The target is a DUF4440 domain-containing protein from Desulfuromonadia.

Target sequence: MRSLLALLALLCLAGCSTERRAVEDVMRLREKALATADAPLYASLLSSAYRDKGKDYTAERAELEGMIRGFGPVSYRSLDRTVTVHGADATVAGRYALKVTFRGRPLELAGEETIHLHRETGGWKIVGGL

Starting nanobody (VHH), numbered sequentially along its chain: EVQLVESGGGVVQPGGSLRLSCAASGFIMGGYFMSWVRQAPGKGPEWVSWISYHLGVIFYADSVKGRFTISRDNSKNTLYLQMNSLRPEDTALYYCARDRWEGDTVVSDYSSQGTLVTVSS

Co-folded model of the target and the binder:
Amino acid sequence: MRSLLALLALLCLAGCSTERRAVEDVMRLREKALATADAPLYASLLSSAYRDKGKDYTAERAELEGMIRGFGPVSYRSLDRTVTVHGADATVAGRYALKVTFRGRPLELAGEETIHLHRETGGWKIVGGL
Amino acid sequence: EVQLVESGGGVVQPGGSLRLSCAASGFIMGGYFMSWVRQAPGKGPEWVSWISYHLGVIFYADSVKGRFTISRDNSKNTLYLQMNSLRPEDTALYYCARDRWEGDTVVSDYSSQGTLVTVSS
């Protein structure tokens, strides 16, 4: 006889792997949106409940759209990445490298980020960290 | 209410260093684009350095690249400008500003009063 605990553990492991992959897909779409300067695609990854650093969804979306128009295509590459999923919440933390043009000048730089996501009916959405 | 208060200006000899600070209140600095601006006597304002909150993009005017470093400490809600290898032409009123995108351009919506930096022998 298999224990109910062993069955529940197997279901959790499969669910956690699927959710982690879904979160990574959001991050891949973010990278694509930056590379193609696709403001609508990037904005679609934000939750309407976005709230961080005193800014709500409307304010953040407006700044993001302006940034994408001003920078144009941004080459973003993750150098490392840790995805943590707890229930309906997730965190993506890591280092990255960028190539971007600003005010006519090419820039190459690296940074760190911690992106917060929440699972919604339509999938995982970014709720903070930008 | 939004306030920006800068400090660290003064008189220094050529080749010297100064560190400017800009303390913010009334908003969370890490959510905004910030800049250092200088205005030399008889000239218009010049954006010296700029730091975005998205992706950590940092920009420097050609005149200061390699000598000045902008940084931000979000735990202290404070912006910094480390100025090294100072030259007489760096003499100006320096102030910090909070910036935002307006369409596809960047505009300042708040600025500090400014601190005088004088580089002379």

All structures and effects on binding here are computed rather than measured, and reflect how a structure prediction model judges the interface.

What happens with W101R, in the binder's CDR3 loop? Predicted affinity decreases sharply. In the starting sequence, which serves as the working design, W101 lies against a target helix at E63, G66, M67 and G70, makes a backbone hydrogen bond with E63, and reaches target F102. With arginine, the model cannot place the binder reliably. The helix's glycines probably leave a shallow surface that suits a broad ring better than a flexible, charged chain.

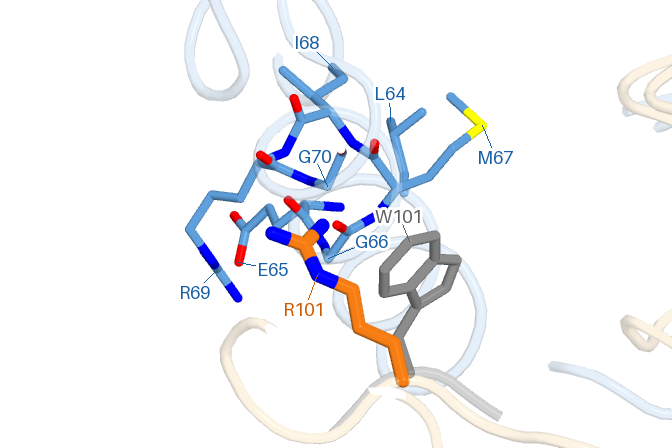
W101R laid onto the working design's pose, with the old side chain in gray, the new one in orange and target residues including G66, M67, R69 and G70 in blue. Dashes in these pictures mark polar contacts in a single prediction; the text follows the consensus of the predictions, so the two can differ.

How does H54Y, in the binder's CDR2, fare? It comes out behind in the prediction. H54 nestles against target L64, M67 and L130, while the tyrosine variant has no dependable modelled position. Those hydrophobic neighbors might seem to welcome tyrosine, so the difficulty may be its greater length.

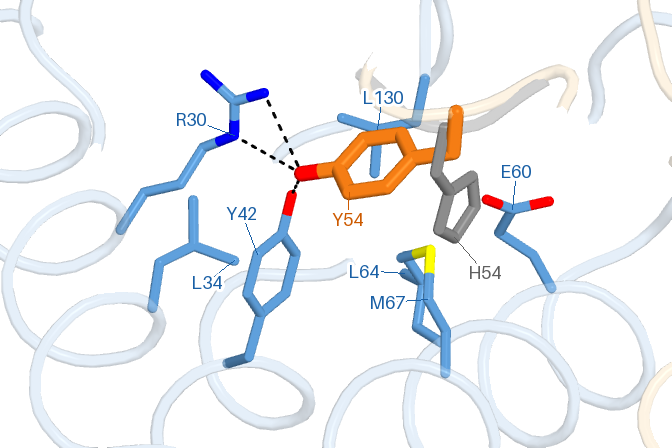
H54Y near target Y42, E60, L64, M67 and L130.

What does L55I do at the next binder position? It lowers predicted affinity by a wide margin. L55 touches target L34 and L98 and forms a backbone hydrogen bond with Y96 on a target strand. The variant's placement is uncertain. Isoleucine has the same atoms as leucine but branches closer to the backbone, which suggests that shape matters here as well as hydrophobicity.

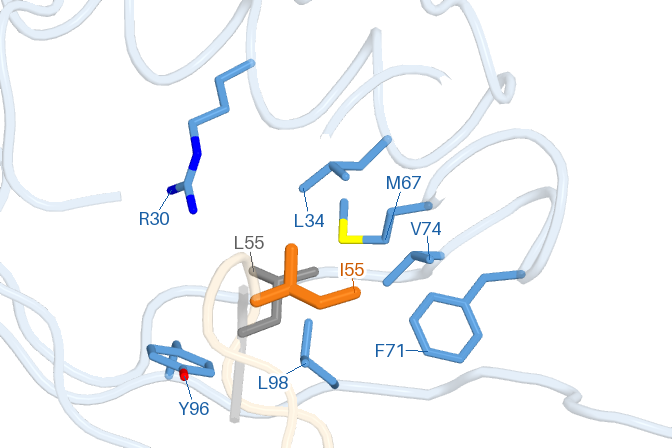
L55I among target L34, M67, Y96 and L98.

What about F59Y, just past the binder's CDR2? This variant comes out far behind in the prediction. F59 rests against target F102, R103 and R105, and with one added hydroxyl the model no longer settles on a binding arrangement. The hydroxyl may lack room or a polar partner, but the contacts do not explain so large an effect.

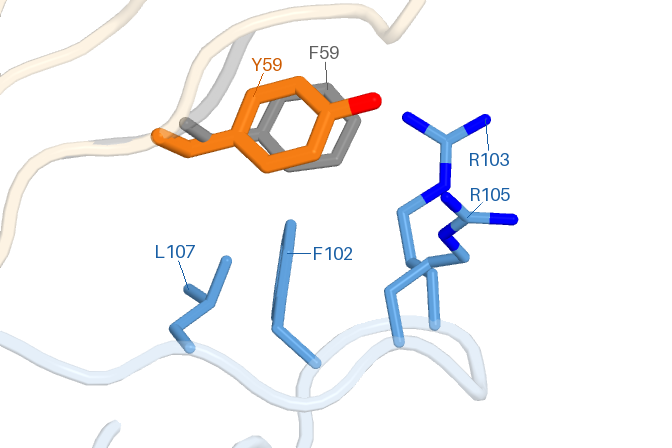
F59Y beside target F102, R103, R105 and L107.

How does the binder respond to Y53K in CDR2? Its predicted affinity decreases. Y53 hydrogen-bonds to target K55 and lies against that residue, E60, E63 and L130. Lysine could in principle pair with the glutamates, yet no reliable complex emerges. Losing the ring's packing surface plausibly costs more than a positive charge can repay.

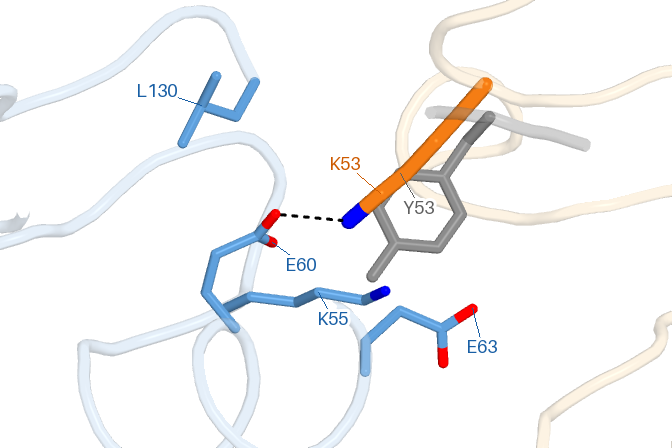
Y53K with target K55, E60, E63 and L130.

Where does the binder mutation L55A land? Far behind the working design in the prediction. Alanine's methyl group is probably too short to reach target L34 and L98 as leucine does, and the binder's position becomes doubtful. Together with L55I, this suggests a site that needs both enough hydrophobic bulk and a suitable shape.

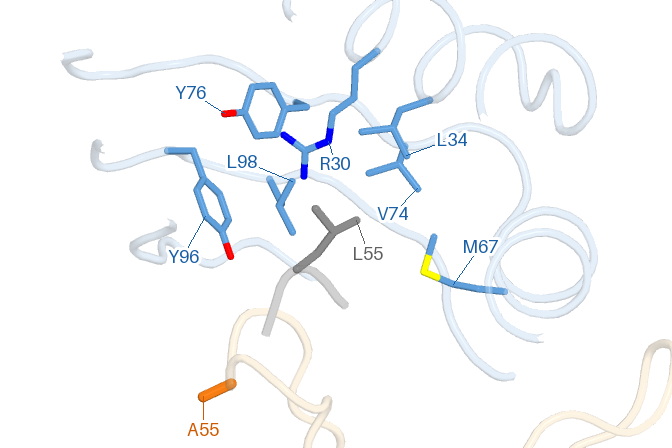
L55A laid onto the working design's pose, near target L34, Y76, Y96 and L98.

What if the binder takes Y32T/Y53E/F59R together? Predicted affinity decreases steeply. Y32, in CDR1, only grazes target K55, whereas Y53 packs beside target E60 and E63, and F59 against target R103 and R105. The variant cannot be placed with confidence. Two mutations would put like charges together and all three remove a ring, but their separate costs are unknown.

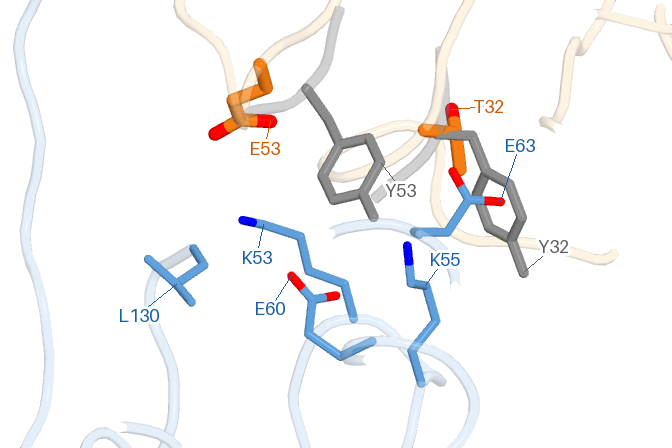
Y53E and Y32T laid onto the working design's pose, with target K53, K55, E60 and E63.

What does Y53D do alone in the binder? It comes out far behind in the prediction. No trustworthy arrangement replaces tyrosine's packing and its hydrogen bond to target K55. Aspartate is short and may be repelled by target E60 and E63. Since lysine also loses here, the ring seems more useful than either charge.

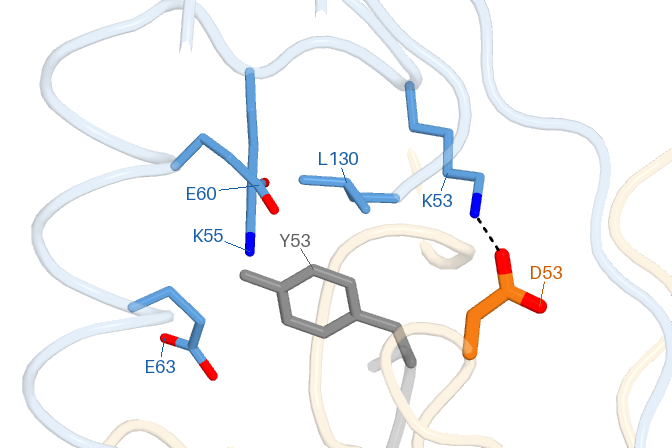
Y53D near target K55, E60, E63 and L130.

How does a binder carrying G56L/F59E/W101N compare? Its predicted affinity is much lower. G56 lightly brushes target Y96 and L109, while F59 and W101 both contact target F102 along with their other partners. The model finds no convincing fit for the variant. Leucine could crowd the CDR2 turn and the other mutations remove aromatic surface, though none can be singled out.

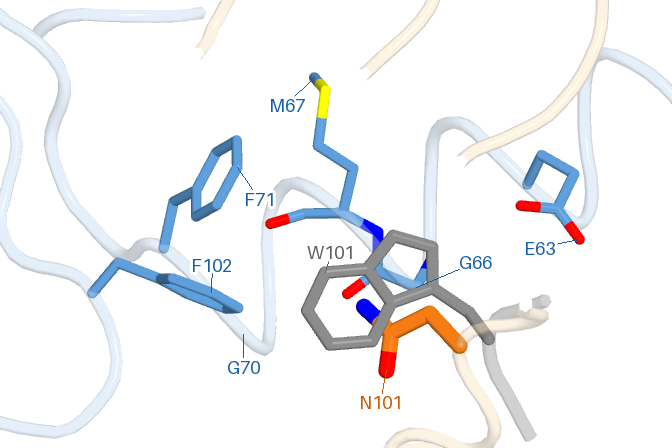
W101N laid onto the working design's pose, facing target G66, M67, G70 and F102.

What follows from I28Y/Y32Q/Y53D, spanning the binder's CDR1 and CDR2? A large decrease in predicted affinity. Beforehand, I28 touches target K53, Y32 skims target K55, and Y53 hydrogen-bonds to that same K55. Afterward the interface is too uncertain to read. Y53D causes a large drop alone, so this says little about the other two mutations.

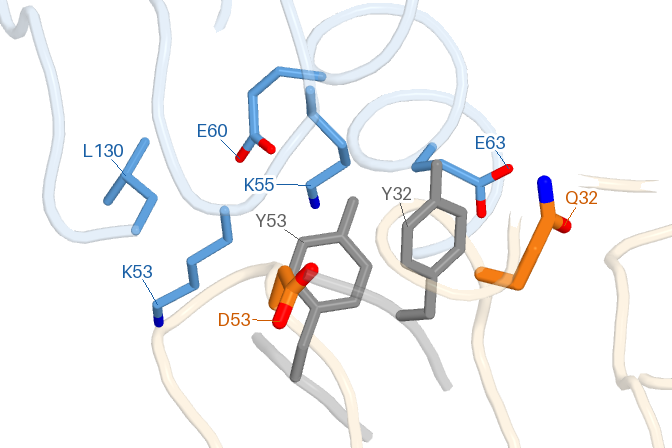
Y53D and Y32Q beside target K53, K55, E60 and E63.

What is the effect of G30P in the binder's CDR1? The variant falls far behind in the prediction, leaving the starting sequence as the working design. G30 has only a glancing contact with target K53, so lost packing hardly explains why the binder's placement becomes unreliable. Proline restricts the backbone and may forbid a loop shape that glycine allows.

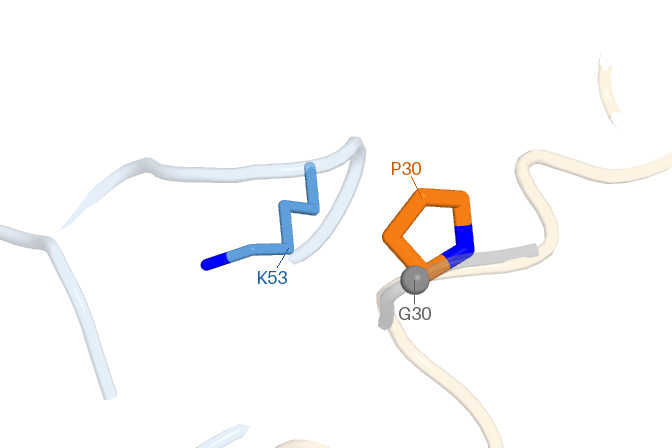
G30P next to target K53.

How does W50Y, at the edge of the binder's CDR2, turn out? Predicted affinity increases, and the variant becomes the working design. W50 lies against target F71 and F102. Binder Y50 gives up F71 and keeps F102, while also touching and hydrogen-bonding to target R103. A smaller ring with a polar tip may suit this border between aromatic and charged target residues.

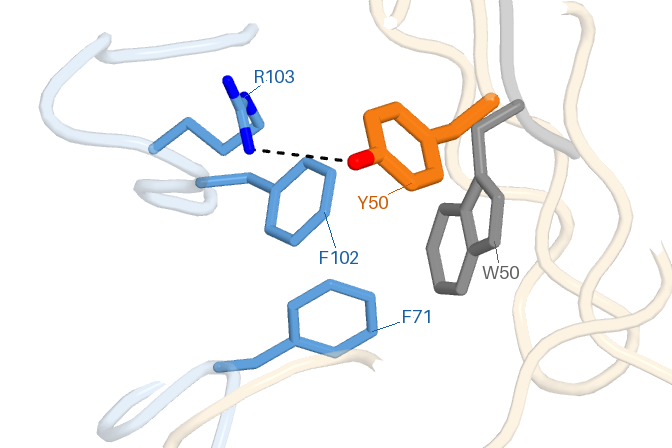
W50Y with target F71, F102 and R103.

What happens when F33N is added in the binder's CDR1? It comes out far ahead in the prediction and is carried forward with W50Y. F33 contacts target F102, whereas N33 hydrogen-bonds to target E63. Elsewhere, binder W47 now meets target F102 and R103, binder L55 reaches target Y76, and binder Y50 loses both its packing and its hydrogen bond with R103. The gain may come from the new polar bond, from the binder settling differently once the ring is gone, or from both.

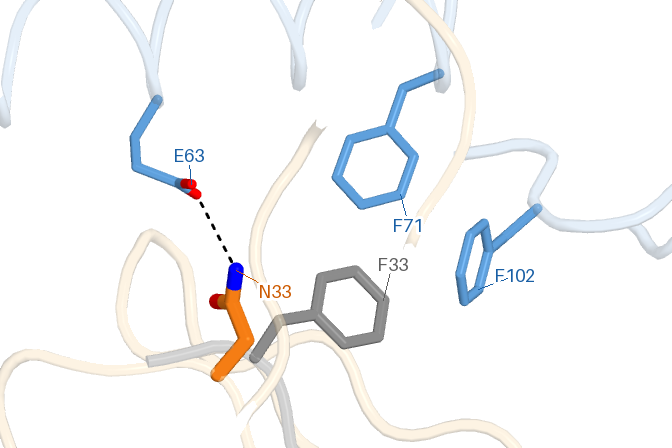
F33N near target E63, F71 and F102.

What does Y50W/L55F/R100K do to this binder? Predicted affinity increases, and all three mutations enter the working design. Restoring W50 recovers target F71 alongside F102. F55 keeps leucine's partners, target L34, Y76, Y96 and L98, and the backbone hydrogen bond with Y96. In CDR3, R100 only brushes target E63, and K100 has no lasting contact.

The polar contacts shift too. Binder H54 trades a hydrogen bond with target Y42 for one with E60 and now touches E63, while binder N33 and Y53 lose their hydrogen bonds to target E63 and K55, respectively. Phenylalanine may fill the hydrophobic site more fully without isoleucine's early branch, but no variant isolates it, so the credit belongs to the combination.

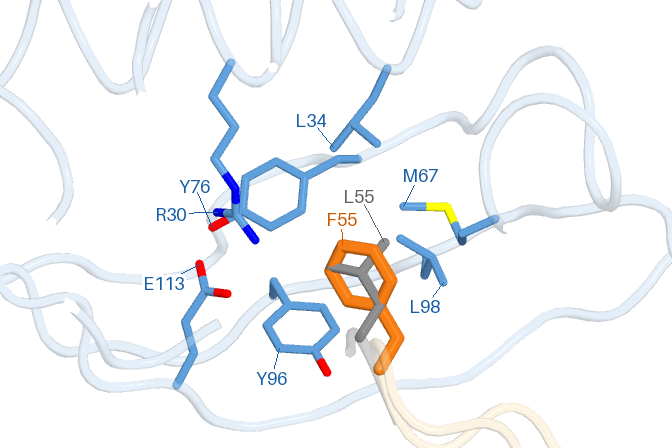
L55F among target L34, M67, Y76, Y96 and L98.

How does W101E fare in the binder's CDR3? It comes out behind in the prediction and is not kept. In the working design, W101 spans target G66, M67, G70, F71 and F102, but E101 retains only G66. As with arginine, a charged chain appears unable to replace a broad ring on this largely nonpolar surface.

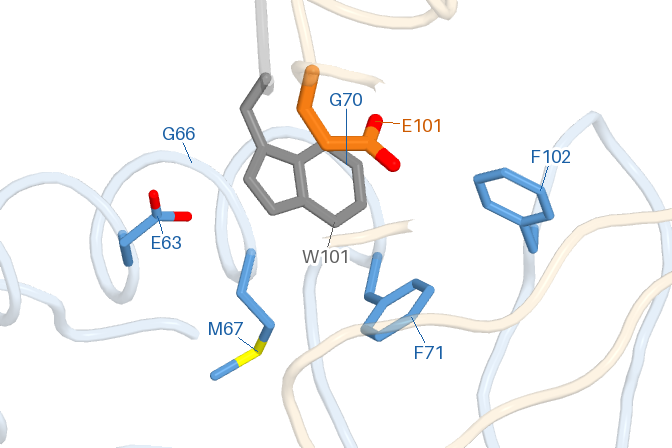
W101E facing target G66, M67, G70, F71 and F102.

What about G30Y in the binder's CDR1? Predicted affinity is essentially unchanged, and the working design keeps its glycine. Tyrosine makes fuller contact with target K53, and binder V57 gains target L107, but binder Y53 loses target L130. These shifts may offset one another. The tolerance for a large ring also suggests that proline's problem here is its backbone constraint.

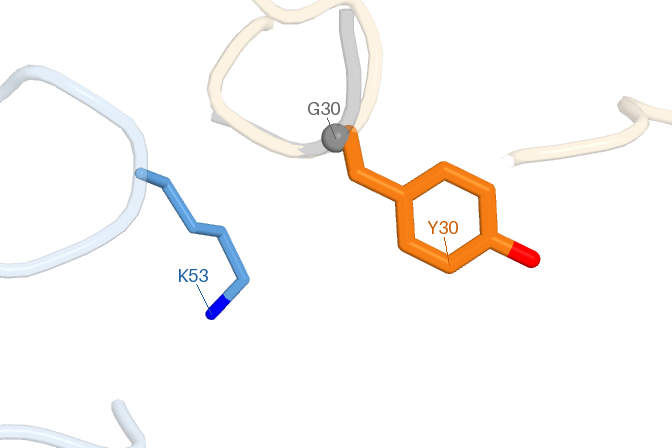
G30Y beside target K53.

Where does G103E, in the binder's CDR3, stand? It is about level in the prediction and is not carried forward. G103 skims target G66, R69 and G70, and E103 stays just as loosely associated with G66 and R69. Binder F55 picks up target R30. Although the glutamate lies near an opposite charge, no salt bridge to R69 appears, perhaps because this position sits at the exposed rim.

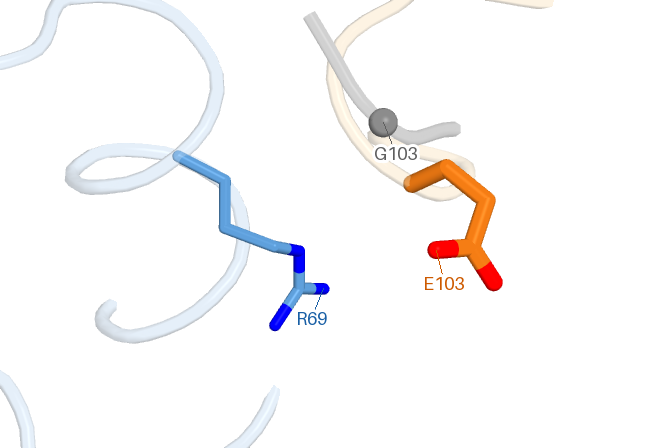
G103E near target R69.

The best design in the series is the Y50W/L55F/R100K variant, which differs from the start by F33N/L55F/R100K because position 50 returns to tryptophan. It comes out far ahead of the start in the prediction, with a confidently modelled interface.

Final sequence: EVQLVESGGGVVQPGGSLRLSCAASGFIMGGYNMSWVRQAPGKGPEWVSWISYHFGVIFYADSVKGRFTISRDNSKNTLYLQMNSLRPEDTALYYCARDKWEGDTVVSDYSSQGTLVTVSS

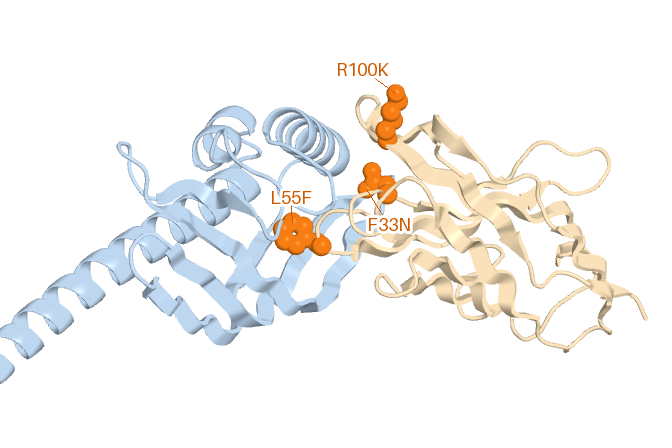
The whole final complex, with the target in pale blue, the binder in pale orange and the side chains of F33N/L55F/R100K as orange spheres.

Against this target, the predictions favor a binder with closely fitted aromatic side chains. Binder W101 covers the target helix from G66 to F71, and binder W47, W50 and F59 join it around target F102. Position 50 can also take tyrosine, which comes out ahead when F33 is present. Binder position 55 suits leucine or phenylalanine against target L34, Y76, Y96 and L98, with binder V57 adding contact to target F71 and V100. Binder Y53 and H54 combine ring packing with hydrogen bonds to target E60, and at binder position 33 a small, polar asparagine is strongly favored over phenylalanine. Binder Y60 and D62 meet target R105 through a backbone hydrogen bond and a salt bridge, though no variant tests them.

The predictions disfavor charged replacements for the binder's rings at 53 and 101, alanine or isoleucine at 55, tyrosine at 54 or 59, and proline at 30. Extra bulk or charge at the rim, as in G30Y or G103E, makes little difference to predicted affinity, while a change as small as one hydroxyl or a shifted methyl within the packed interface can lower it greatly.